# Side-chain substitutions in a helical minibinder against KaiA

The site on KaiA, a circadian clock oscillator protein from Cylindrospermopsis, posed a problem of mixed chemistry. Its largely helical surface placed nonpolar side chains among acidic and basic ones, so a binder had to cover the former without burying the latter unpaired. The starting design was a 76-residue minibinder that met this surface with two helices.

Target sequence: MTDGERQELLKKLKLDYGRILLNYFSVDQNLKTTIDQFISTLFCANIPVPQVIEIHMELIDEFSKQLKLEGRSDETLLDYRLTLIDVLANLCEVYRCSTSRIT

Starting binder sequence: NEKYKKILLRIAKRGFKYFDTIFKILGPHEEREEEEAEGASEEEKEEVKKKNKKHRFFLQDAFKALLEKVKKYIKN

This is the structural model for those sequences.
Amino acid sequence: MTDGERQELLKKLKLDYGRILLNYFSVDQNLKTTIDQFISTLFCANIPVPQVIEIHMELIDEFSKQLKLEGRSDETLLDYRLTLIDVLANLCEVYRCSTSRIT
Amino acid sequence: NEKYKKILLRIAKRGFKYFDTIFKILGPHEEREEEEAEGASEEEKEEVKKKNKKHRFFLQDAFKALLEKVKKYIKN
């Protein structure tokens, strides 16, 4: 994968992850498929966990700045850390299942 | 509130199941980035280490917050 292709993939991942964060606690959203697709992309492209954390931090920073400009509280952004844990746990589950299927 | 509680408990169950694995995966990636910076200036090396430390602390704080929230719901 070229540096250009990697940067385009990271932009797509950041966009997709942002959508997951914004909708995670919504009552009306079925995010399972969206999260599964995101995890599959992370796994298949060998995206390292530190990169996922960096994407998360970038998005939180951007959301916080936008909320501040709108005069709104950013306390709900603290719950997005729970979404990060869910994503990373799902990624570990995919790793485990991939290993188990070999045997 | 009931939906939030269900989501929180699901995340806790899966997150703590994979807690050790998540941090074990983190270590090799941090080592690779630090090795790639080995030919860099002292300032660049220090920035990589600082970034890796920041990621680790952020994740530790996230798990700490999860635990505190779960404790609150168990007591209620």
């Amino acid at each position: 994968m070229t540096d250009g292709e990697r940067q385009e993939l990271l932009k797509k991942l950041k966009l997709d992850y942002g959508r997951i964060l914004l909708n995670y606690f919504s009552v009306d959203q079925n995010l399972k498929t969206t999260i599964d697709q995101f995890i599959s992309t992370l796994f298949c492209a060998n995206i390292p966990v530190p990169q996922v954390i960096e994407i998360h931090m970038e998005l939180i920073d951007e959301f916080s700045k936008q909320l501040k400009l709108e005069g709104r509280s950013d306390e709900t952004l603290l719950d997005y850390r729970l979404t990060l844990i869910d994503v990373l746990a799902n990624l570990c589950e995919v790793y485990r299942c991939s290993t188990s299927r070999i045997t | 509130n009931e939906k939030y509680k269900k989501i929180l408990l699901r995340i806790a169950k899966r997150g703590f199941k994979y807690f050790d694995t998540i941090f074990k995966i983190l270590g090799p990636h941090e080592e690779r980035e630090e090795e790639e910076a080995e030919g860099a200036s002292e300032e660049e090396k220090e920035e990589v280490k600082k970034k890796n430390k920041k990621h680790r602390f952020f994740l530790q704080d996230a798990f700490k917050a999860l635990l505190e929230k779960v404790k609150k719901y168990i007591k209620n």

All structures and binding outcomes described here were computed, and none was measured. Each candidate was made from the current lead, the best design up to that point, and compared with it. Substitutions always refer to the binder, and the residues they contacted belong to KaiA.

## Contacts along the two binder helices

The first candidate was Y18S+A62S+K69R. Binder Tyr18 had lain against KaiA Ala89, Cys92 and Glu93, hydrogen-bonding to Glu93 and Arg96. Ala62 had touched Arg81 and Ile85, while Lys69 had paired with Asp79 and touched Leu82. The candidate scored level with the starting design, which remained the current lead. Ser18 reached only Ala89, Ser62 only Arg81, and Arg69 kept the salt bridge. Either the tyrosine's contacts were dispensable or another change offset their loss.

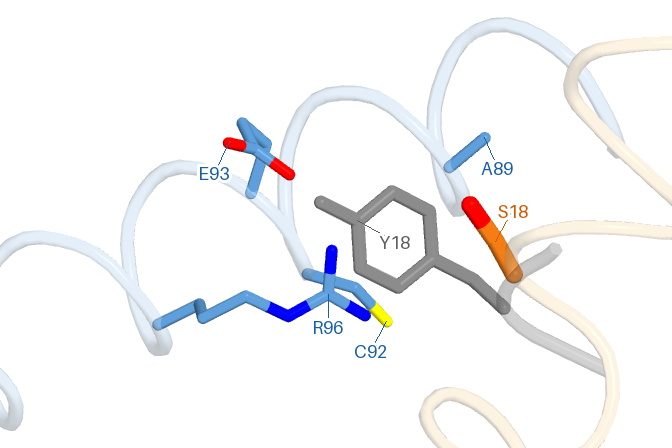
Y18S beside KaiA Ala89, Cys92, Glu93 and Arg96, with the old side chain gray, the new one orange and target residues blue. These views use one predicted model apiece and draw its polar contacts as dashes; the text goes by what most predictions agree on, which may be fewer bonds.

H55V replaced a histidine that had contacted KaiA Pro50, Ile53 and Met57 and hydrogen-bonded to Glu54. It scored about the same and was not retained. Valine touched only Ile53, but binder Lys51 formed a salt bridge with Glu54, possibly compensating for the lost hydrogen bond.

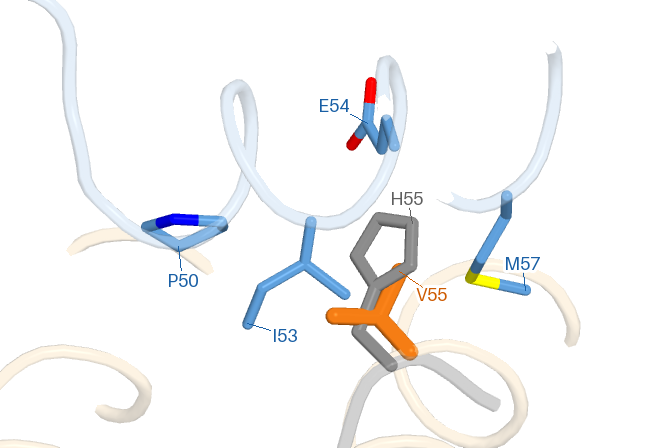
H55V with KaiA Pro50, Ile53, Glu54 and Met57.

In I7Y+G15S+L66K, the original Ile7 had rested on KaiA Tyr24 and Phe25, Gly15 had grazed Ile85 and Ala89, and Leu66 had covered Leu82 and Ile85. This candidate scored far below the current lead, and no reliable complex was predicted. A lysine charge against nonpolar residues was a plausible cause, although crowding at position 7 or 15 could also have contributed.

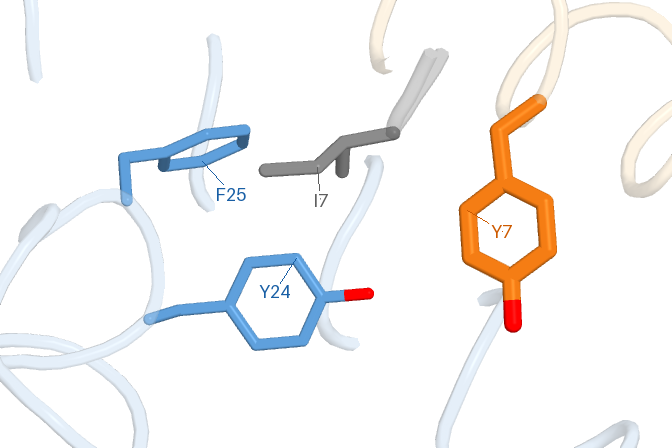
I7Y laid onto the earlier design's pose, near KaiA Tyr24 and Phe25.

I11S shortened a side chain that had contacted KaiA Tyr24, Leu82, Ile85 and Asp86. The result was level with the current lead, which was kept. Serine hydrogen-bonded to Tyr24, binder Leu8 picked up Leu82, and binder Arg10 lost its bonds to Tyr24 and Asp86. This partly polar spot apparently tolerated a small residue.

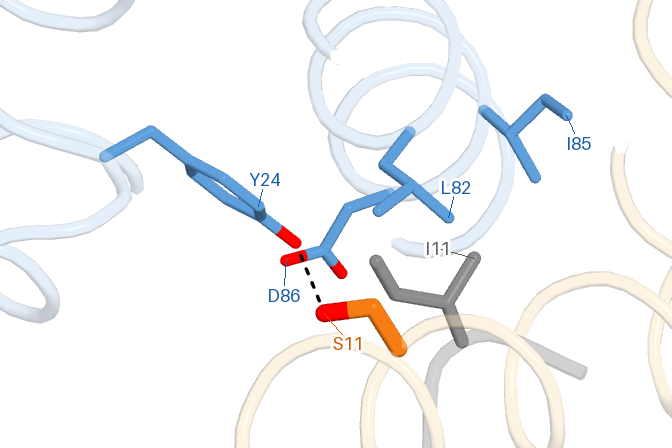
I11S among KaiA Tyr24, Leu82, Ile85 and Asp86.

I11M+Y18S+I22F altered the same isoleucine, the tyrosine near KaiA Glu93, and Ile22, which had touched Leu88. The combination scored far below the current lead. Met11 only brushed Ile85 and Ala89, Ser18 made no lasting contact, and Phe22 spread over Leu88, Ala89 and Cys92. The larger side chains may have unseated the first helix, but no single substitution could be blamed.

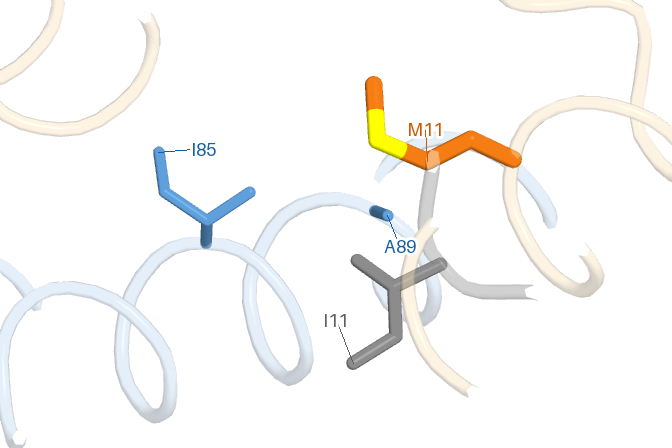
I11M near KaiA Ile85 and Ala89, with the old binder laid onto the new pose.

## The surface around KaiA Arg81 and Leu88

Binder Phe58 had sat among KaiA His56, Met57, Arg81 and Leu84. Its substitution, F58N, scored far below the current lead and left the binder without a well-defined placement. A small amide probably could not replace the broad nonpolar face of the ring, which suggested that this position anchored the second helix.

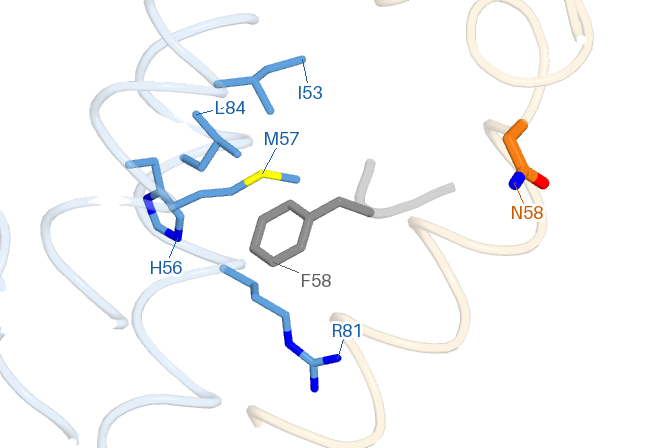
F58N laid onto the earlier design's pose, among KaiA Ile53, His56, Met57, Arg81 and Leu84.

I22A trimmed the side chain that had met KaiA Leu88, and it scored below the current lead. Alanine made only marginal contact with Cys92. Its methyl group was presumably too short to cover the leucine, giving up nonpolar burial.

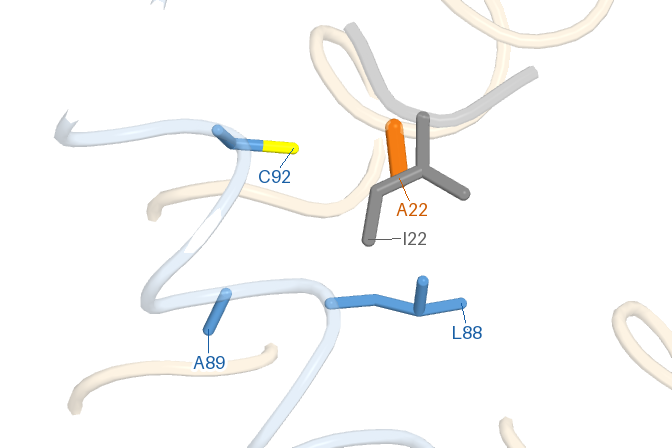
I22A beside KaiA Leu88, Ala89 and Cys92.

A62S, taken alone, added a hydroxyl to the alanine lying against KaiA Arg81 and Ile85. It scored above the starting design and became the current lead. Serine kept both contacts and hydrogen-bonded to Arg81, while binder Arg14 gained a salt bridge with Asp86. The hydroxyl likely gave Arg81 a polar partner with little added bulk. That bond had been absent in the first candidate, where the same substitution came with two others and brought no gain.

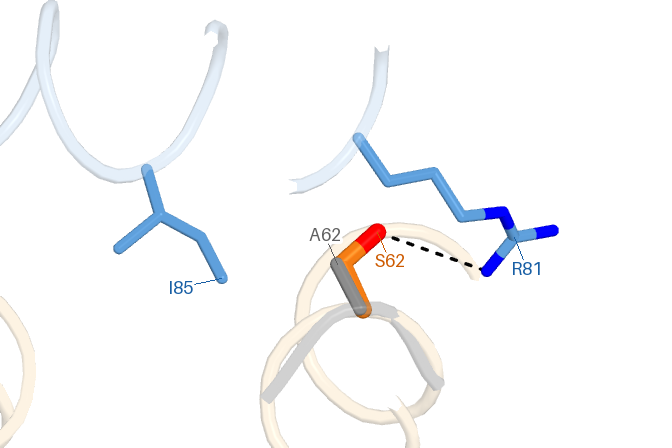
A62S against KaiA Arg81 and Ile85.

R10S+L26F+S62W replaced that serine along with Arg10, which had bonded to KaiA Tyr24 and Asp86, and Leu26, which had touched Val49 and Pro50. The candidate scored far below the current lead, with no dependable binding pose. Tryptophan may have been too large for the space beside Arg81, though its effect could not be separated from the lost salt bridge or the added phenylalanine.

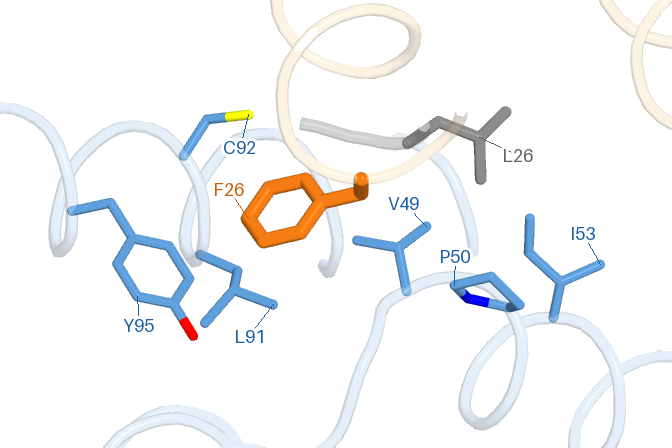
L26F near KaiA Val49, Pro50, Ile53, Leu91, Cys92 and Tyr95.

## The Pro48 region and neighboring contacts

Next came K3H+I11V+H29Q. Lys3 had skimmed KaiA Val27, Ile11 had retained its original partners, and His29 had lain on Pro48 and Pro50 while bonding to the Val49 backbone. Scoring level with the current lead, the candidate was set aside. His3 bonded to the backbone of Phe25 and Ser26, Val11 gave up only Tyr24, and Gln29 preserved the backbone bond. The added contacts brought no net predicted benefit.

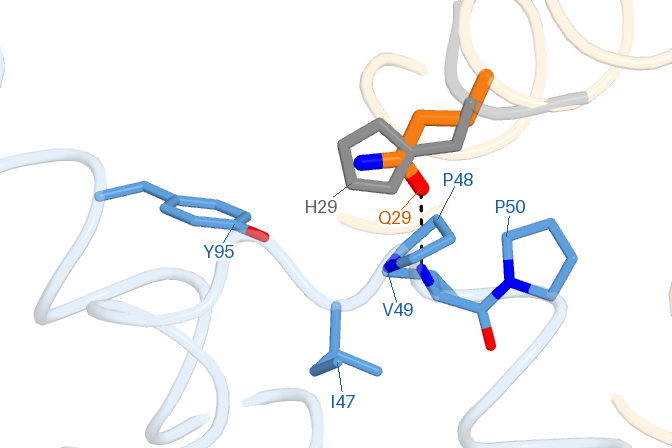
H29Q beside KaiA Ile47, Pro48, Val49, Pro50 and Tyr95.

E33S+K54R+F58A changed Glu33, which had touched KaiA Pro48 and Pro50, Lys54, which had touched Met57, and the phenylalanine beside His56 and Leu84. It scored far below the current lead. Ser33 lost contact, Arg54 stayed on Met57, and Ala58 scarcely reached Ile53 and Met57. Given the F58N result, removal of the ring was the likeliest cause.

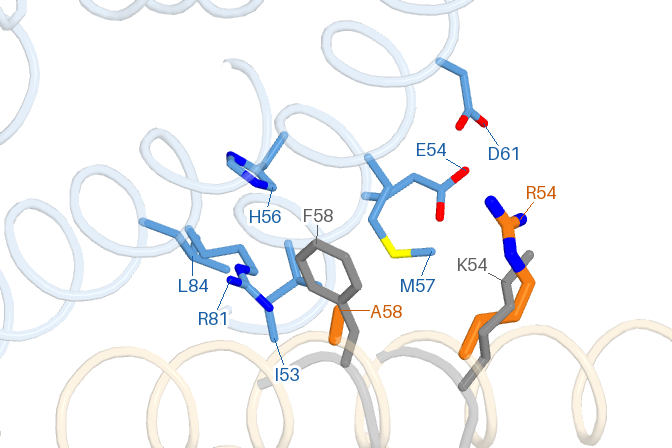
F58A and K54R among KaiA Ile53, Glu54, His56, Met57, Asp61, Arg81 and Leu84.

R32E reversed the charge of an arginine that had hydrogen-bonded to KaiA Asn46, including its backbone. The substitution scored below the current lead. Glutamate found no stable partner, and binder His29 lost its hold on Pro48, Val49 and Pro50. The penalty may therefore have reflected a wider loosening of this end of the helix.

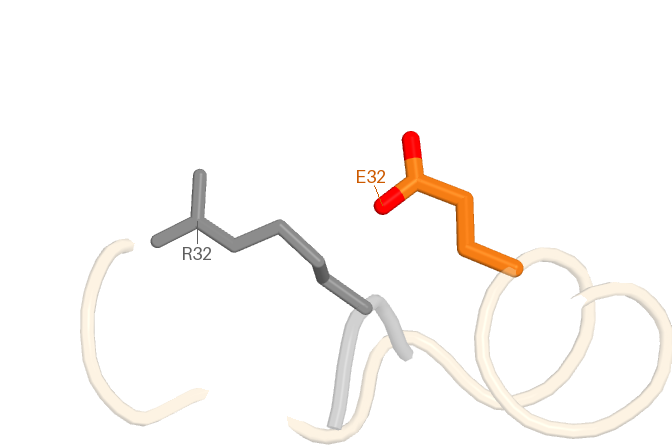
R32E with the old binder laid onto the new pose and no target residue close enough to be drawn.

H29Q alone exchanged the histidine that had touched both KaiA prolines and bonded to the Val49 backbone. It scored on a par with the current lead and was not adopted. Glutamine reproduced these interactions and added contact with Val49, apparently serving equally well as a hydrogen-bonding partner. Binder Arg32 lost its bond to the Asn46 backbone without evident cost.

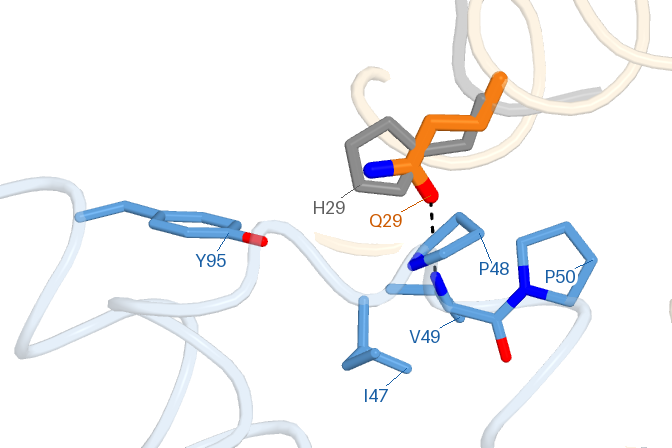
H29Q with KaiA Ile47, Pro48, Val49, Pro50 and Tyr95.

## Polar residues around the nonpolar patches

R10K+R14Q+R32K replaced three arginines. Arg10 had engaged KaiA Tyr24 and Asp86, Arg14 had engaged Asp86 and Asn90, and Arg32 had bonded to Asn46. Together the substitutions scored below the current lead. Lys10 kept only the Asp86 salt bridge, Gln14 made slight contact with Ala89 and Asn90, and Lys32 had no consistent partner. The loss of guanidinium groups, each able to donate several hydrogen bonds, probably accounted for the decline collectively.

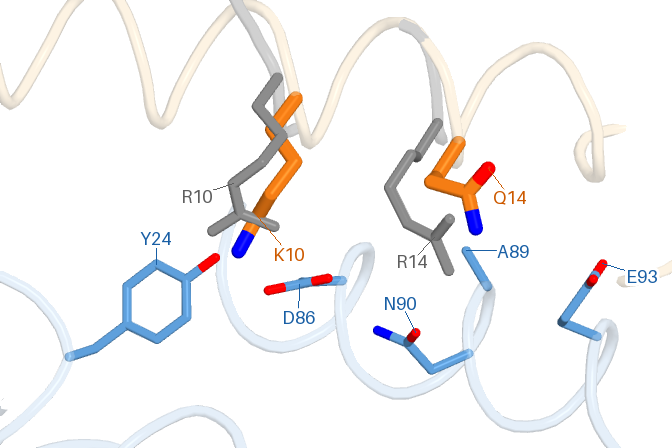
R14Q and R10K near KaiA Tyr24, Asp86, Ala89, Asn90 and Glu93.

K17R altered a lysine that had made no persistent contact in the current lead. The candidate scored about the same and was not carried forward. Arginine approached the similarly charged KaiA Arg96, but any repulsion seemed minor, perhaps because solvent screened it.

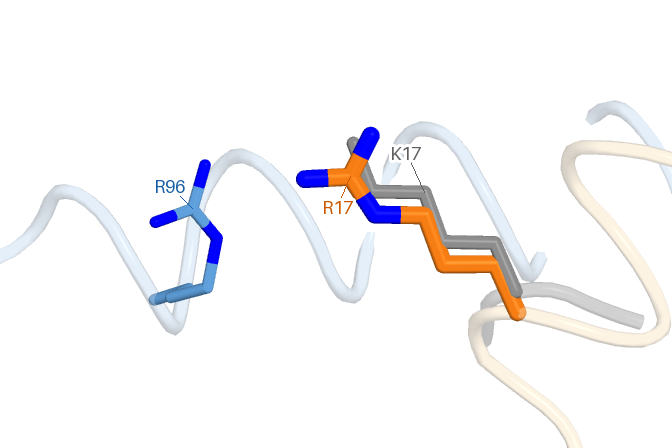
K17R near KaiA Arg96.

In L8K+H55F+S62Y, Leu8 had lightly touched KaiA Leu82, His55 had contacted Ile53 and bonded to Glu54 and the Pro50 backbone, and Ser62 had bonded to Arg81. This set scored far below the current lead despite forming new interactions. Lys8 paired with Glu75 and Asp79, Phe55 lay on Pro50, Ile53 and Met57, and Tyr62 bonded to His56. However, the earlier hydrogen bonds from positions 55 and 62 vanished, as did binder Tyr4's bond to Asp79 and Arg10's to Tyr24. As with tryptophan, a large ring at position 62 may have displaced the helices, although it was not tested alone.

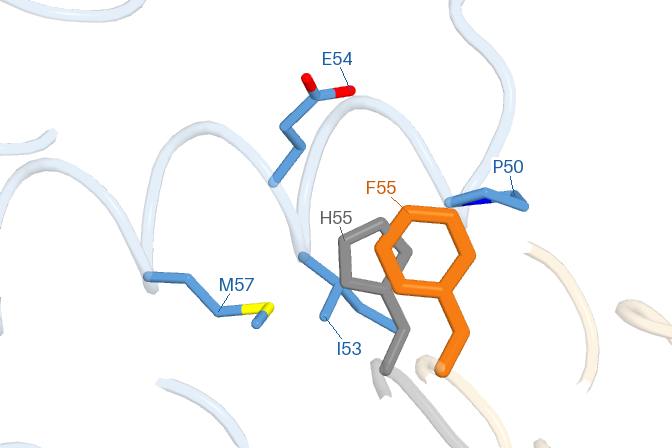
H55F beside KaiA Pro50, Ile53, Glu54 and Met57.

H29Q+A65Y+K69R combined the substitution at the KaiA Pro48 region with changes at Ala65, which had just reached Leu78, and Lys69, which had touched Leu78 and paired with Asp79. The candidate scored above the current lead and replaced it. Tyr65 extended across Leu78, Asp79, Arg81 and Leu82 and hydrogen-bonded to Asp79. Gln29 behaved as before, and Arg69 maintained the salt bridge. Since H29Q alone had been neutral, the tyrosine was the most plausible contributor, its ring and hydroxyl suiting a mixed surface, but its effect was not isolated.

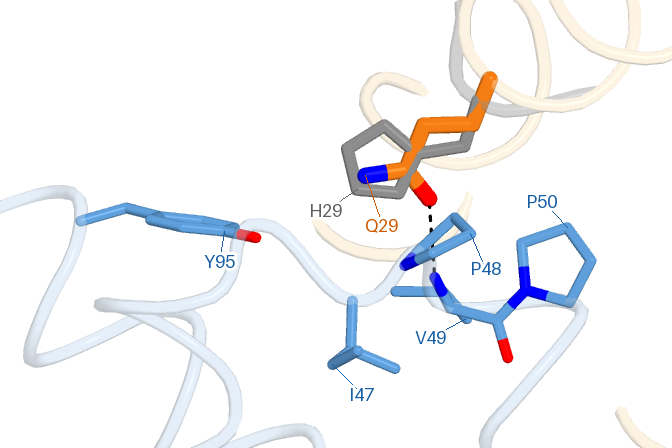
H29Q next to KaiA Ile47, Pro48, Val49, Pro50 and Tyr95.

I11V+Y18E+H55R revisited Ile11, in contact with KaiA Tyr24, Leu82, Ile85 and Asp86, Tyr18, bonded to Glu93 and Arg96, and His55, bonded to Glu54. It scored above the current lead, and all three substitutions were carried forward. Val11 kept every partner except Tyr24. Glu18 formed a salt bridge with Arg96, and Arg55 formed one with Glu54 while still covering Pro50 and Ile53. Glu18 also lay near the like charge of Glu93, which gained a counterion in binder Arg14. Better charge pairing was a reasonable explanation, though the credit could not be divided.

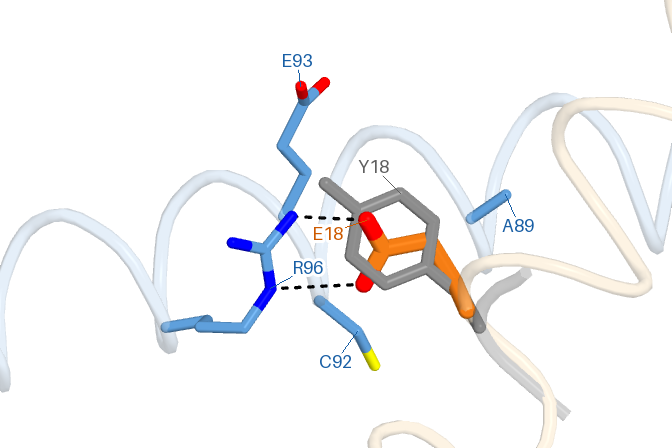
Y18E beside KaiA Ala89, Cys92, Glu93 and Arg96.

L8V shortened a leucine that had come to rest on KaiA Leu82. It scored level with the current lead, which stayed unchanged. Valine kept the contact, suggesting that either aliphatic side chain sufficed.

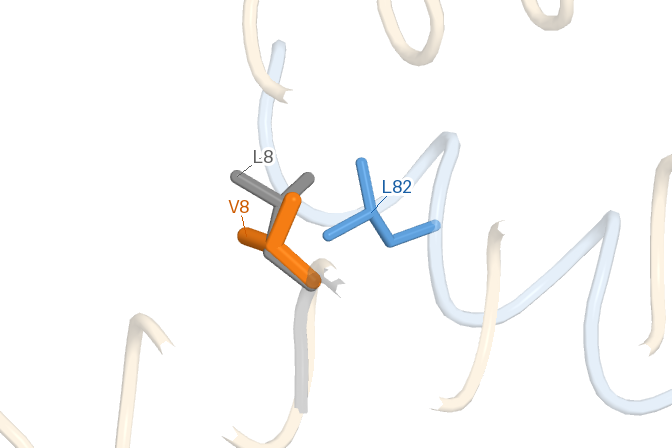
L8V against KaiA Leu82.

## The complete interface

The best design carried I11V+Y18E+H29Q+H55R+A62S+A65Y+K69R. It scored far above the starting design, and its interface was predicted with confidence.

Final binder sequence: NEKYKKILLRVAKRGFKEFDTIFKILGPQEEREEEEAEGASEEEKEEVKKKNKKRRFFLQDSFKYLLERVKKYIKN

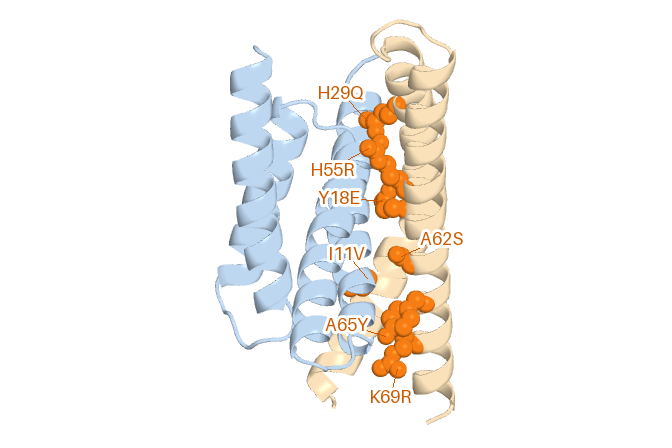
The final complex, with KaiA pale blue, the binder pale orange and side chains that differ from the start shown as orange spheres.

The predictions favored a nonpolar center built on binder Phe58, set among KaiA His56, Met57, Arg81 and Leu84, and binder Ile22, covering Leu88. Binder Ile7 on Tyr24 and Phe25, and Leu66 on Leu82 and Ile85, extended this packing, although neither was varied alone. Position 62 was best served by a small hydroxyl-bearing residue able to bond to KaiA Arg81.

Around this center, the favored designs matched the target's polar groups. Binder Tyr65 and Arg69 met KaiA Asp79, Arg55 met Glu54, Glu18 met Arg96, and Arg10 and Arg14 met Asp86 and Glu93, respectively. Support for these pairings came from combined substitutions. Binder positions 8, 11, 17 and 29 tolerated at least some alternatives.

The predictions argued against shrinking binder position 58 or 22 and against an acidic residue at 32. Less certainly, they disfavored large aromatics at 62, a charge at 66, and replacing the arginines at 10, 14 and 32 together.